# Shaping an antibody Fv against a helical face of methionine synthase

A lysine stands out on this helical surface, offering a positive charge beside a stretch of methionines, valines and other nonpolar residues. The target is the B12-binding N-terminal domain of Escherichia coli methionine synthase, and the binder is an antibody Fv. Every statement about binding rests on a computed assessment of a modelled structure, and nothing is measured.

Target sequence: QQAEWRSWEVNKRLEYSLVKGITEFIEQDTEEARQQATRPIEVIEGPLMDGMNVVGDLFGEGKMFLPQVVKSARVMKQAVAYLEPFIEASKEQGK

Starting design: VH: QVQLVQSGAEVKKPGASVKVSCKAFGYIIAILEKHWVRQAPGQGLEWVGWIFYIIGMTNYAQKFQGRVTMTRDTSISTAYMELSRLRSDDTAVYYCARDLGLGTAFAIWGQGTMVTVSS VL: DIQMTQSPSSVSASVGDRVTIACRASESEGDLVNWYQQRPGKAPQLLIYANILDQSGVPSRFSGSGSGTDFTLTINSLQPEDFATYYCQQDFQMPSTFGGGTKLEIK

Structure prediction before any mutation:
């Protein structure tokens, strides 16, 4: 059985992965978002940050707890690590 | 190349508070979580706590609960650790560290801040 | 909290020796044990990430192994620059905790 959320648009999938702490597709979805963005850093500043703000709101409202937030942070770190080479390449060209 | 720069050494009296800063150089380094680890003279490493820089969420080791506060200022890429009601056994080098993006291994460390608590 | 028990607390060895440092977790965890080298007066440096050597620039004589609760760091053919204190760390659960350290002295 395929998970319904895999058919959502990429920004919604990124948010879901962050909220649910799912690492399985994070690099694949981050790459898709990167290809739609003008600059690689926009993936961080946009959909990834939006997802982490949802995590922060849920934590502040008592709807997520520390173990869940730690998993979310690991998903975010994996996405950022994936983007880092692309961000570094953009800096060298923009010099 | 230096990526995390901490504030300078502090000498404090028992009962006082200390606030150590940790400035990140580089966007990716700045937005990732910061851990604080201390080391008393001649002793091992002791995890103090963690701040997830993006959302400001914190978690502290039980030993420090109620005495430590970790904050950040996103406008200047800086994380802080404040320790209150200082005792002589709080004398230590305090490190900030950033974990690796694929786990919580501390690949990047600040230079350390010596905090000395003496009367 | 997961307690990390590291042994021995110190070891003396000669250049060229093989040295093994043990680390035991109080609870079973995955392969999320990291190893650090700390030279006197310096901040710790990461040697081994997630129980597997994956850092560029770390000499091949360093290797990590283990699973469950029992983990080891092995240094094959000890060199003079390996004189340092070594720490294990679990990073599976918060709070992250360190072993007590192993001081490696060269005879």
């Amino acid at each position: 059985q395929q998970a319904e959320w895999r058919s959502w648009e990429v920004n919604k999938r990124l948010e879901y992965s962050l909220v649910k702490g799912i690492t399985e597709f994070i690099e694949q979805d981050t790459e898709e978002a990167r290809q739609q963005a003008t600059r690689p850093i926009e993936v961080i500043e946009g959909p990834l940050m939006d997802g982490m703000n949802v995590v922060g709101d849920l934590f502040g409202e008592g709807k997520m707890f520390l173990p869940q937030v730690v998993k979310s942070a690991r998903v975010m770190k994996q996405a950022v690590a994936y983007l880092e080479p692309f961000i570094e390449a953009s800096k060298e060209q923009g010099k | 190349q230096v990526q995390l720069v901490q504030s300078g050494a502090e000498v404090k009296k028992p009962g006082a508070s200390v606030k150590v800063s940790c400035k990140a150089f580089g966007y990716i380094i700045a937005i990732l979580e910061k851990h604080w680890v201390r080391q008393a003279p001649g002793q091992g490493l002791e995890w103090v706590g963690w701040i997830f820089y993006i959302i400001g969420m914190t978690n502290y080791a039980q030993k420090f609960q109620g005495r430590v506060t970790m904050t950040r200022d996103t406008s200047i890429s800086t994380a802080y650790m404040e320790l209150s009601r200082l005792r002589s056994d709080d004398t230590a080098v305090y490190y900030c560290a950033r974990d690796l993006g694929l786990g919580t291994a501390f690949a990047i460390w600040g230079q350390g801040t010596m905090v000395t608590v003496s009367s | 909290d997961i307690q990390m028990t590291q042994s021995p607390s110190s070891v003396s060895a000669s250049v060229g020796d093989r040295v093994t440092i043990a680390c035991r977790a109080s609870e079973s965890e995955g392969d999320l044990v990291n190893w650090y080298q700390q030279r006197p007066g310096k901040a710790p440096q990461l040697l081994i990430y997630a129980n597997i050597l994956d850092q560029s620039g770390v000499p091949s004589r360093f290797s990590g192994s283990g699973s469950g609760t029992d983990f080891t760091l092995t240094i094959n053919s000890l060199q003079p620059e390996d004189f340092a204190t070594y720490y294990c760390q679990q990073d599976f659960q918060m709070p992250s905790t360190f072993g007590g350290g192993t001081k490696l002295e060269i005879k």

Numbering runs sequentially along each chain. Binder residues carry the prefix VH or VL, and unprefixed residues belong to the target. Each step mutates the parent, the best design so far.

At the outset the lysine, K77, forms salt bridges with VH E33 and VH D99 and a hydrogen bond with the VH G103 backbone. CDR-H2 covers a nonpolar patch that includes M52, F59, L66 and V69. CDR-H1 lies against I41, I44 and V80, while the CDR-L3 backbone meets R74.

## The VH loops around K77

Step 1, VH I31T/L100A, is predicted to diminish binding, and the parent stays. VH I31 only grazes I44, as VH L100 does K77, yet the mutant cannot be placed reliably on the target. Such light contacts do not explain the loss.

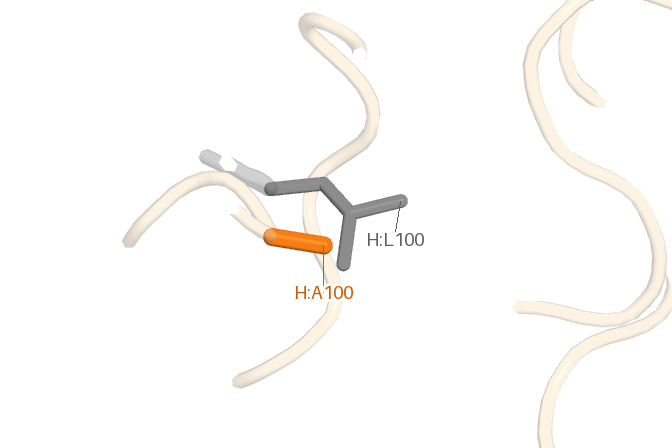
VH L100A, with the old side chain gray and the new one orange; target residues, blue in close-ups, are too distant to appear here. In every panel, a dashed line is a polar contact in that particular model; some don't hold up in repeat predictions, and the text doesn't count them.

Step 2 makes VH I54A/G101L and leaves the modelled interaction about the same, so neither mutation is kept. Shortened to alanine, VH position 54 holds M49 but loses M76. VH L101 trades the glycine's backbone hydrogen bond with Q78 for packing against V80, A81 and E84. A gain in one loop may offset a loss in the other.

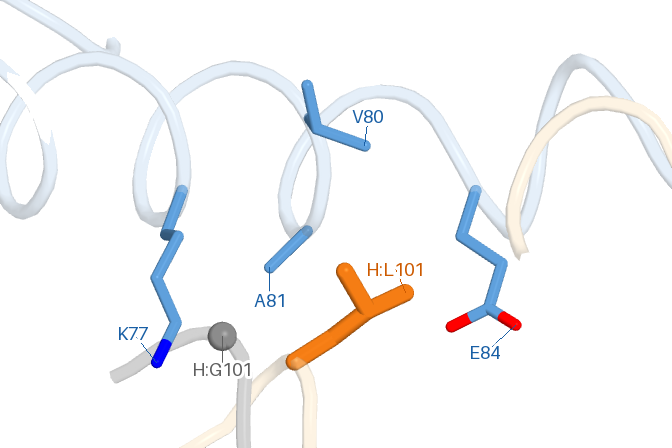
VH G101L beside target K77, V80, A81 and E84.

With VH M57W/D99W in step 3, the modelled interaction gets weaker and the pair is dropped. In the parent, VH M57 lies against F59, L66 and V69, and VH D99 pairs with K77. The mutant's placement is uncertain, but tryptophan cannot form that salt bridge, and its bulk may fit poorly at either position.

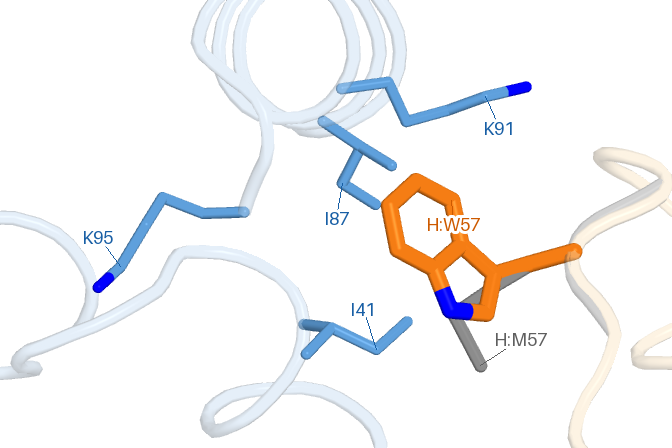
VH M57W, with the old binder overlaid on the new pose, near target I41, I87, K91 and K95.

In step 4, VH A30I is predicted to diminish binding and is discarded. The alanine has no consistent target contact, and the mutant yields no dependable pose. A branched side chain might disturb CDR-H1, though the contacts give no explanation.

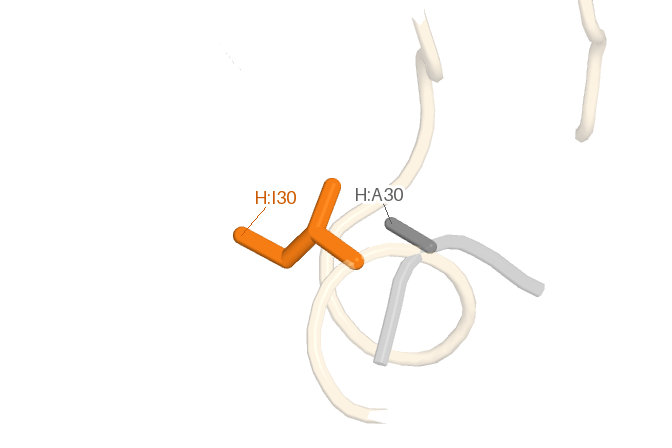
VH A30I, with no target residue near enough to draw.

## CDR-H3 and the surface around A81

Step 5 introduces VH G101L/L102R, which is predicted to boost binding and becomes the parent. VH L101 again exchanges the Q78 hydrogen bond for contact with V80, A81 and E84. Where VH L102 only brushes Q78 and A81, arginine rests against A81 and forms a salt bridge with E27. The VH L100 backbone also gains a hydrogen bond to K77. The contrast with step 2 could reflect the new charge pair, the retention of VH I54, or both.

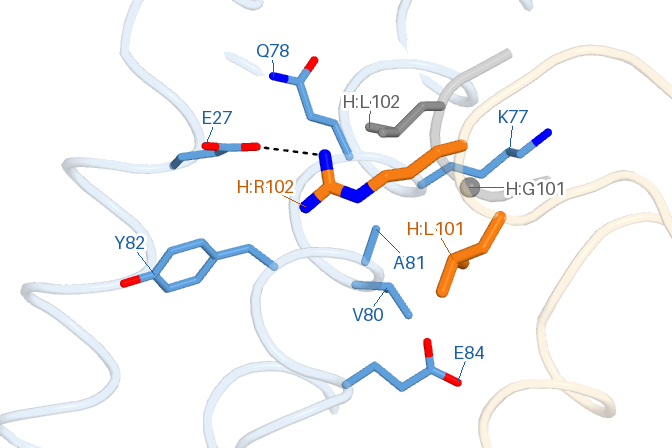
VH G101L/L102R among target E27, K77, Q78, V80, A81, Y82 and E84.

The modelled interaction gets weaker with VH L101W/R102H in step 6, and the parent stands. Tryptophan contacts K77, Q78 and A81, giving up the leucine's hold on V80 and E84. Histidine, shorter than arginine and mostly neutral, loses the E27 salt bridge and finds no lasting partner. Either change could account for the decline.

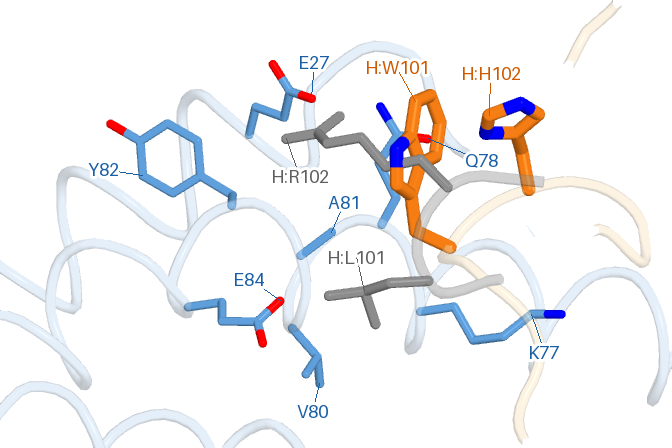
VH L101W/R102H with target residues including E27, K77, Q78, A81 and E84.

## The CDR-H2 patch and CDR-H3

Step 7, VH I55L/G103H, is predicted to diminish binding and is not carried forward. VH L55 keeps the isoleucine's contact with G56 and adds M52, but VH H103 loses the glycine's backbone hydrogen bond to K77. Glycine may permit a close approach to the lysine that a large side chain prevents.

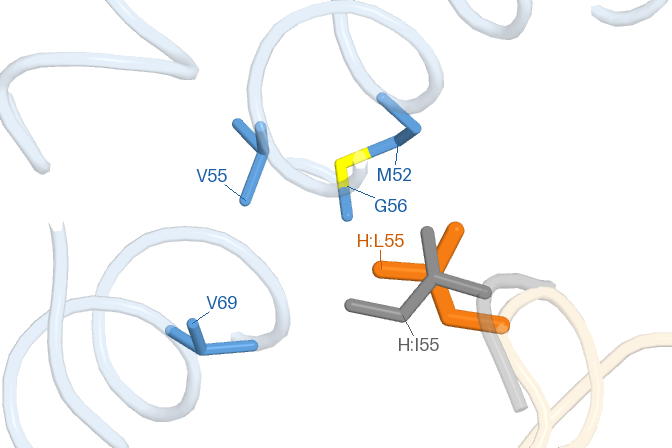
VH I55L next to target M52, V55, G56 and V69.

Step 8 makes VH I55L/M57I, and the modelled interaction gets much stronger, giving a new parent. VH L55 now reaches M52 and V55 as well as G56. VH I57 retains the methionine's contacts with F59 and V69 while releasing L66. Both positions stay hydrophobic, so the gain plausibly comes from a better match of shapes, although neither mutation is tested alone.

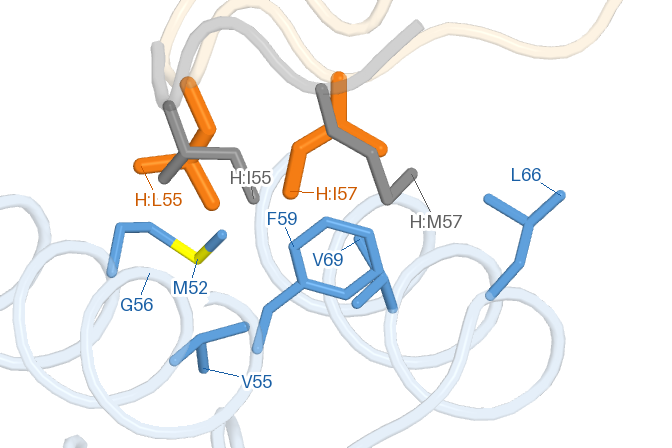
VH I55L/M57I against target M52, V55, G56, F59, L66 and V69.

In step 9, VH I57D/R102L is predicted to diminish binding sharply, and the parent is retained. No trustworthy pose emerges, so only the old contacts offer guidance. Aspartate would bring a charge against nonpolar F59 and V69, where shedding water is costly, and leucine cannot replace the arginine's salt bridge with E27.

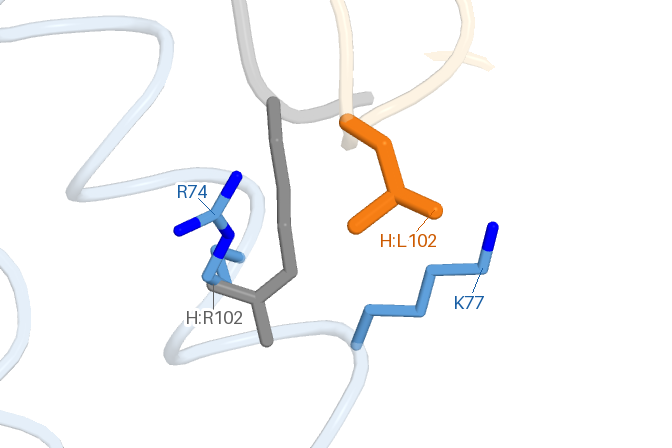
VH R102L, with the old binder superimposed on the new pose, near target R74 and K77.

## Along the helix from V69 to V80

VH L32H, in step 10, makes the modelled interaction weaker and is set aside. Histidine touches K77 and V80, as leucine does, but VH L100 loses its backbone hydrogen bond to K77 and VH R102 its packing against A81. A polar ring may suit this spot less well than an aliphatic chain, and may unsettle CDR-H3.

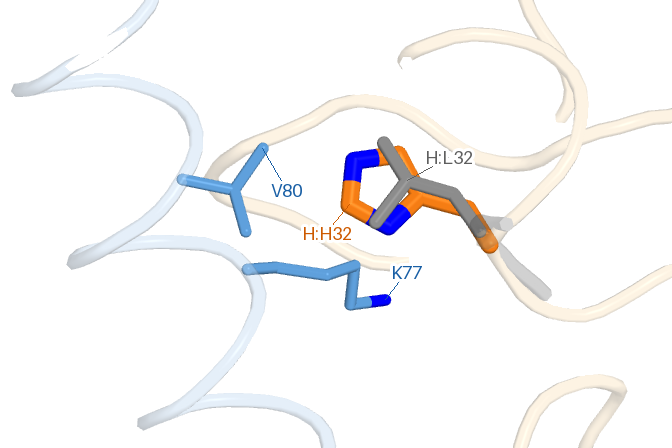
VH L32H beside target K77 and V80.

Step 11 brings VH F52G/G103Y, and the modelled interaction gets far weaker, leaving the parent in place. Removing the VH F52 ring forfeits packing against M52, V69 and A73. Tyrosine at VH position 103, like histidine earlier, loses the backbone bond to K77. Both losses probably matter, but their shares cannot be separated.

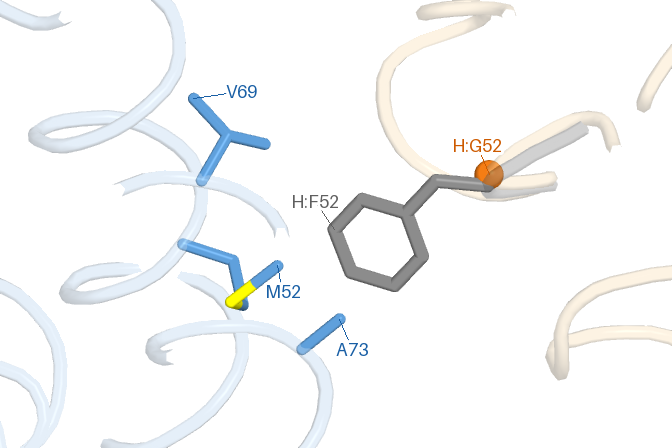
VH F52G facing target M52, V69 and A73.

For step 12, VL D91Y is predicted to diminish binding, so the aspartate remains. Either residue only skims R74, while VH L32 loses contact with K77 and VH W50 with L66. The direct contacts explain little, though the aspartate may offer the arginine a longer-range attraction that tyrosine lacks.

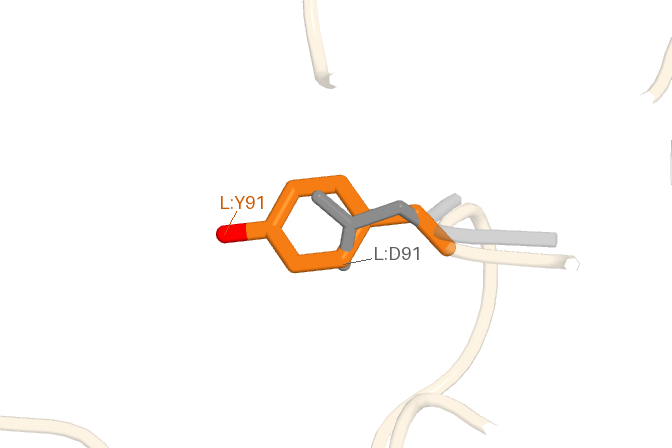
VL D91Y, with no target residue within drawing distance.

## CDR-H1, CDR-H2 and the edge at L66 and V70

Step 13, VH W50I, is predicted to boost binding slightly and is carried forward. Tryptophan contacts L66 and V70, whereas isoleucine makes no persistent target contact. Other residues fill in, with VH F52 reaching V70 and VL M94 reaching L66, although VH F52 leaves M52 and VH L55 leaves V55 and G56. The smaller side chain seems to allow repacking for a modest net gain.

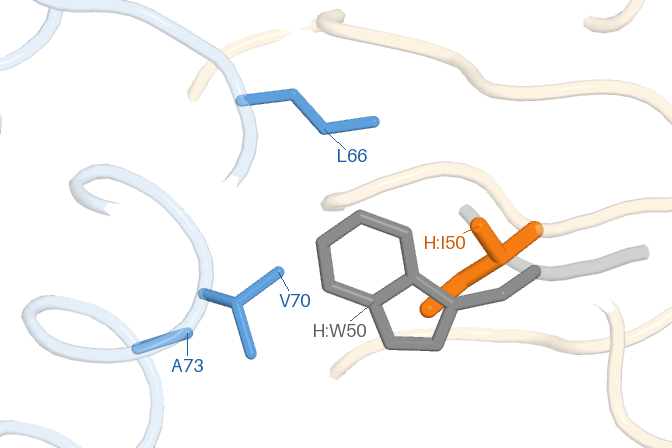
VH W50I near target L66, V70 and A73.

Predicted binding is essentially unchanged by VH E33D/F52I in step 14, and the parent is kept. VH E33 by now only brushes A73 and K77, so shortening it may cost little. VH I52 lightly touches L66, V69, V70 and A73, which phenylalanine contacts firmly. New packing elsewhere, including VH T104 against R74 and VL M94 against V70, may compensate.

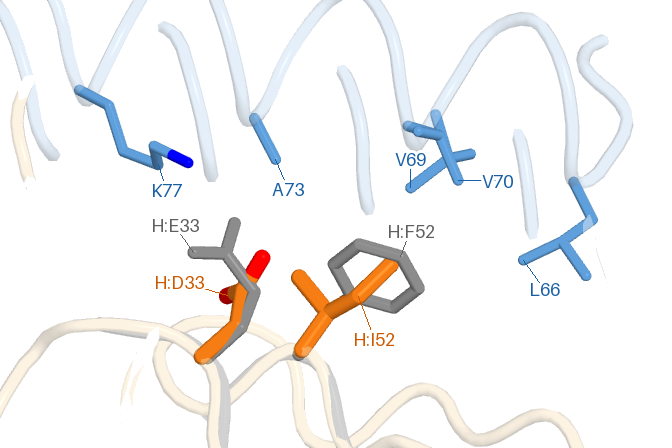
VH E33D/F52I with target L66, V69, V70, A73 and K77.

With VH I31T/I50W in step 15, the modelled interaction gets much weaker and the pair is rejected. Tryptophan regains L66 and V70, while threonine loses the isoleucine's faint contacts with I44 and V80. The pose shifts, taking VH Y27 off I41 and I44 and VH I28 off V80. Because restoring tryptophan only reverses a slight gain, VH I31T is the likelier cause, which also fits step 1. VH I31 may help hold CDR-H1 in position.

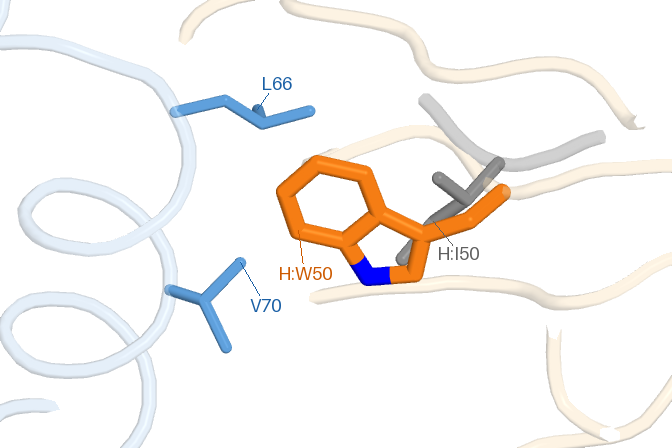
VH I50W beside target L66 and V70.

## The whole interface

The best design is the parent from step 13, which carries VH W50I/I55L/M57I/G101L/L102R and an unchanged VL. Its interface is confidently modelled, and its predicted binding is far stronger than that of the starting design.

Final design: VH: QVQLVQSGAEVKKPGASVKVSCKAFGYIIAILEKHWVRQAPGQGLEWVGIIFYILGITNYAQKFQGRVTMTRDTSISTAYMELSRLRSDDTAVYYCARDLLRGTAFAIWGQGTMVTVSS VL: DIQMTQSPSSVSASVGDRVTIACRASESEGDLVNWYQQRPGKAPQLLIYANILDQSGVPSRFSGSGSGTDFTLTINSLQPEDFATYYCQQDFQMPSTFGGGTKLEIK

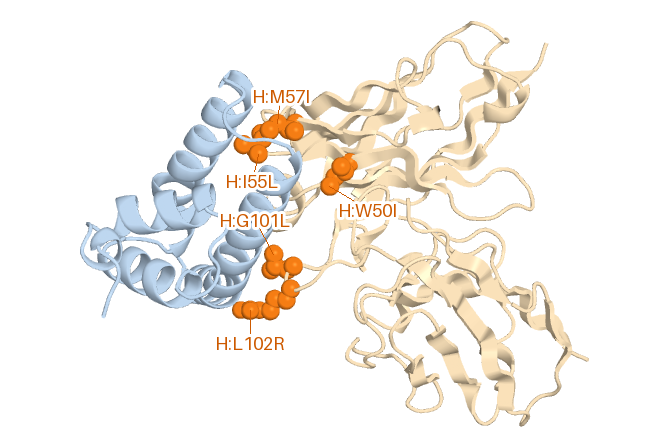
The final complex, with the target pale blue, the binder pale orange and side chains that differ from the start as orange spheres.

The predictions favor a binder that gives K77 polar partners and covers the surrounding surface with nonpolar side chains. CDR-H3 supplies those partners through an acid at VH D99 and the backbones of VH L100 and VH G103. It extends the interface with leucine at VH position 101, against V80, A81 and E84, and arginine at VH position 102, paired with E27.

On the hydrophobic patch, the favored combination is VH L55 with VH I57, near M52, F59 and V69, alongside VH I54 against M49 and M76. VH position 52 appears to want a substantial nonpolar side chain, though not necessarily a ring, and VH position 50 does slightly better with isoleucine than with tryptophan. In CDR-H1, VH Y27 and VH I28 cover I41, I44 and V80, and aliphatic residues are preferred at VH positions 31 and 32.

The predictions disfavor polar replacements at those CDR-H1 positions, isoleucine at VH position 30 and tyrosine at VL position 91. With less certainty, since the mutations come in pairs, they also argue against charge or great bulk at VH position 57, glycine at VH position 52, large side chains at VH position 103, and giving up the salt bridges to K77 and E27.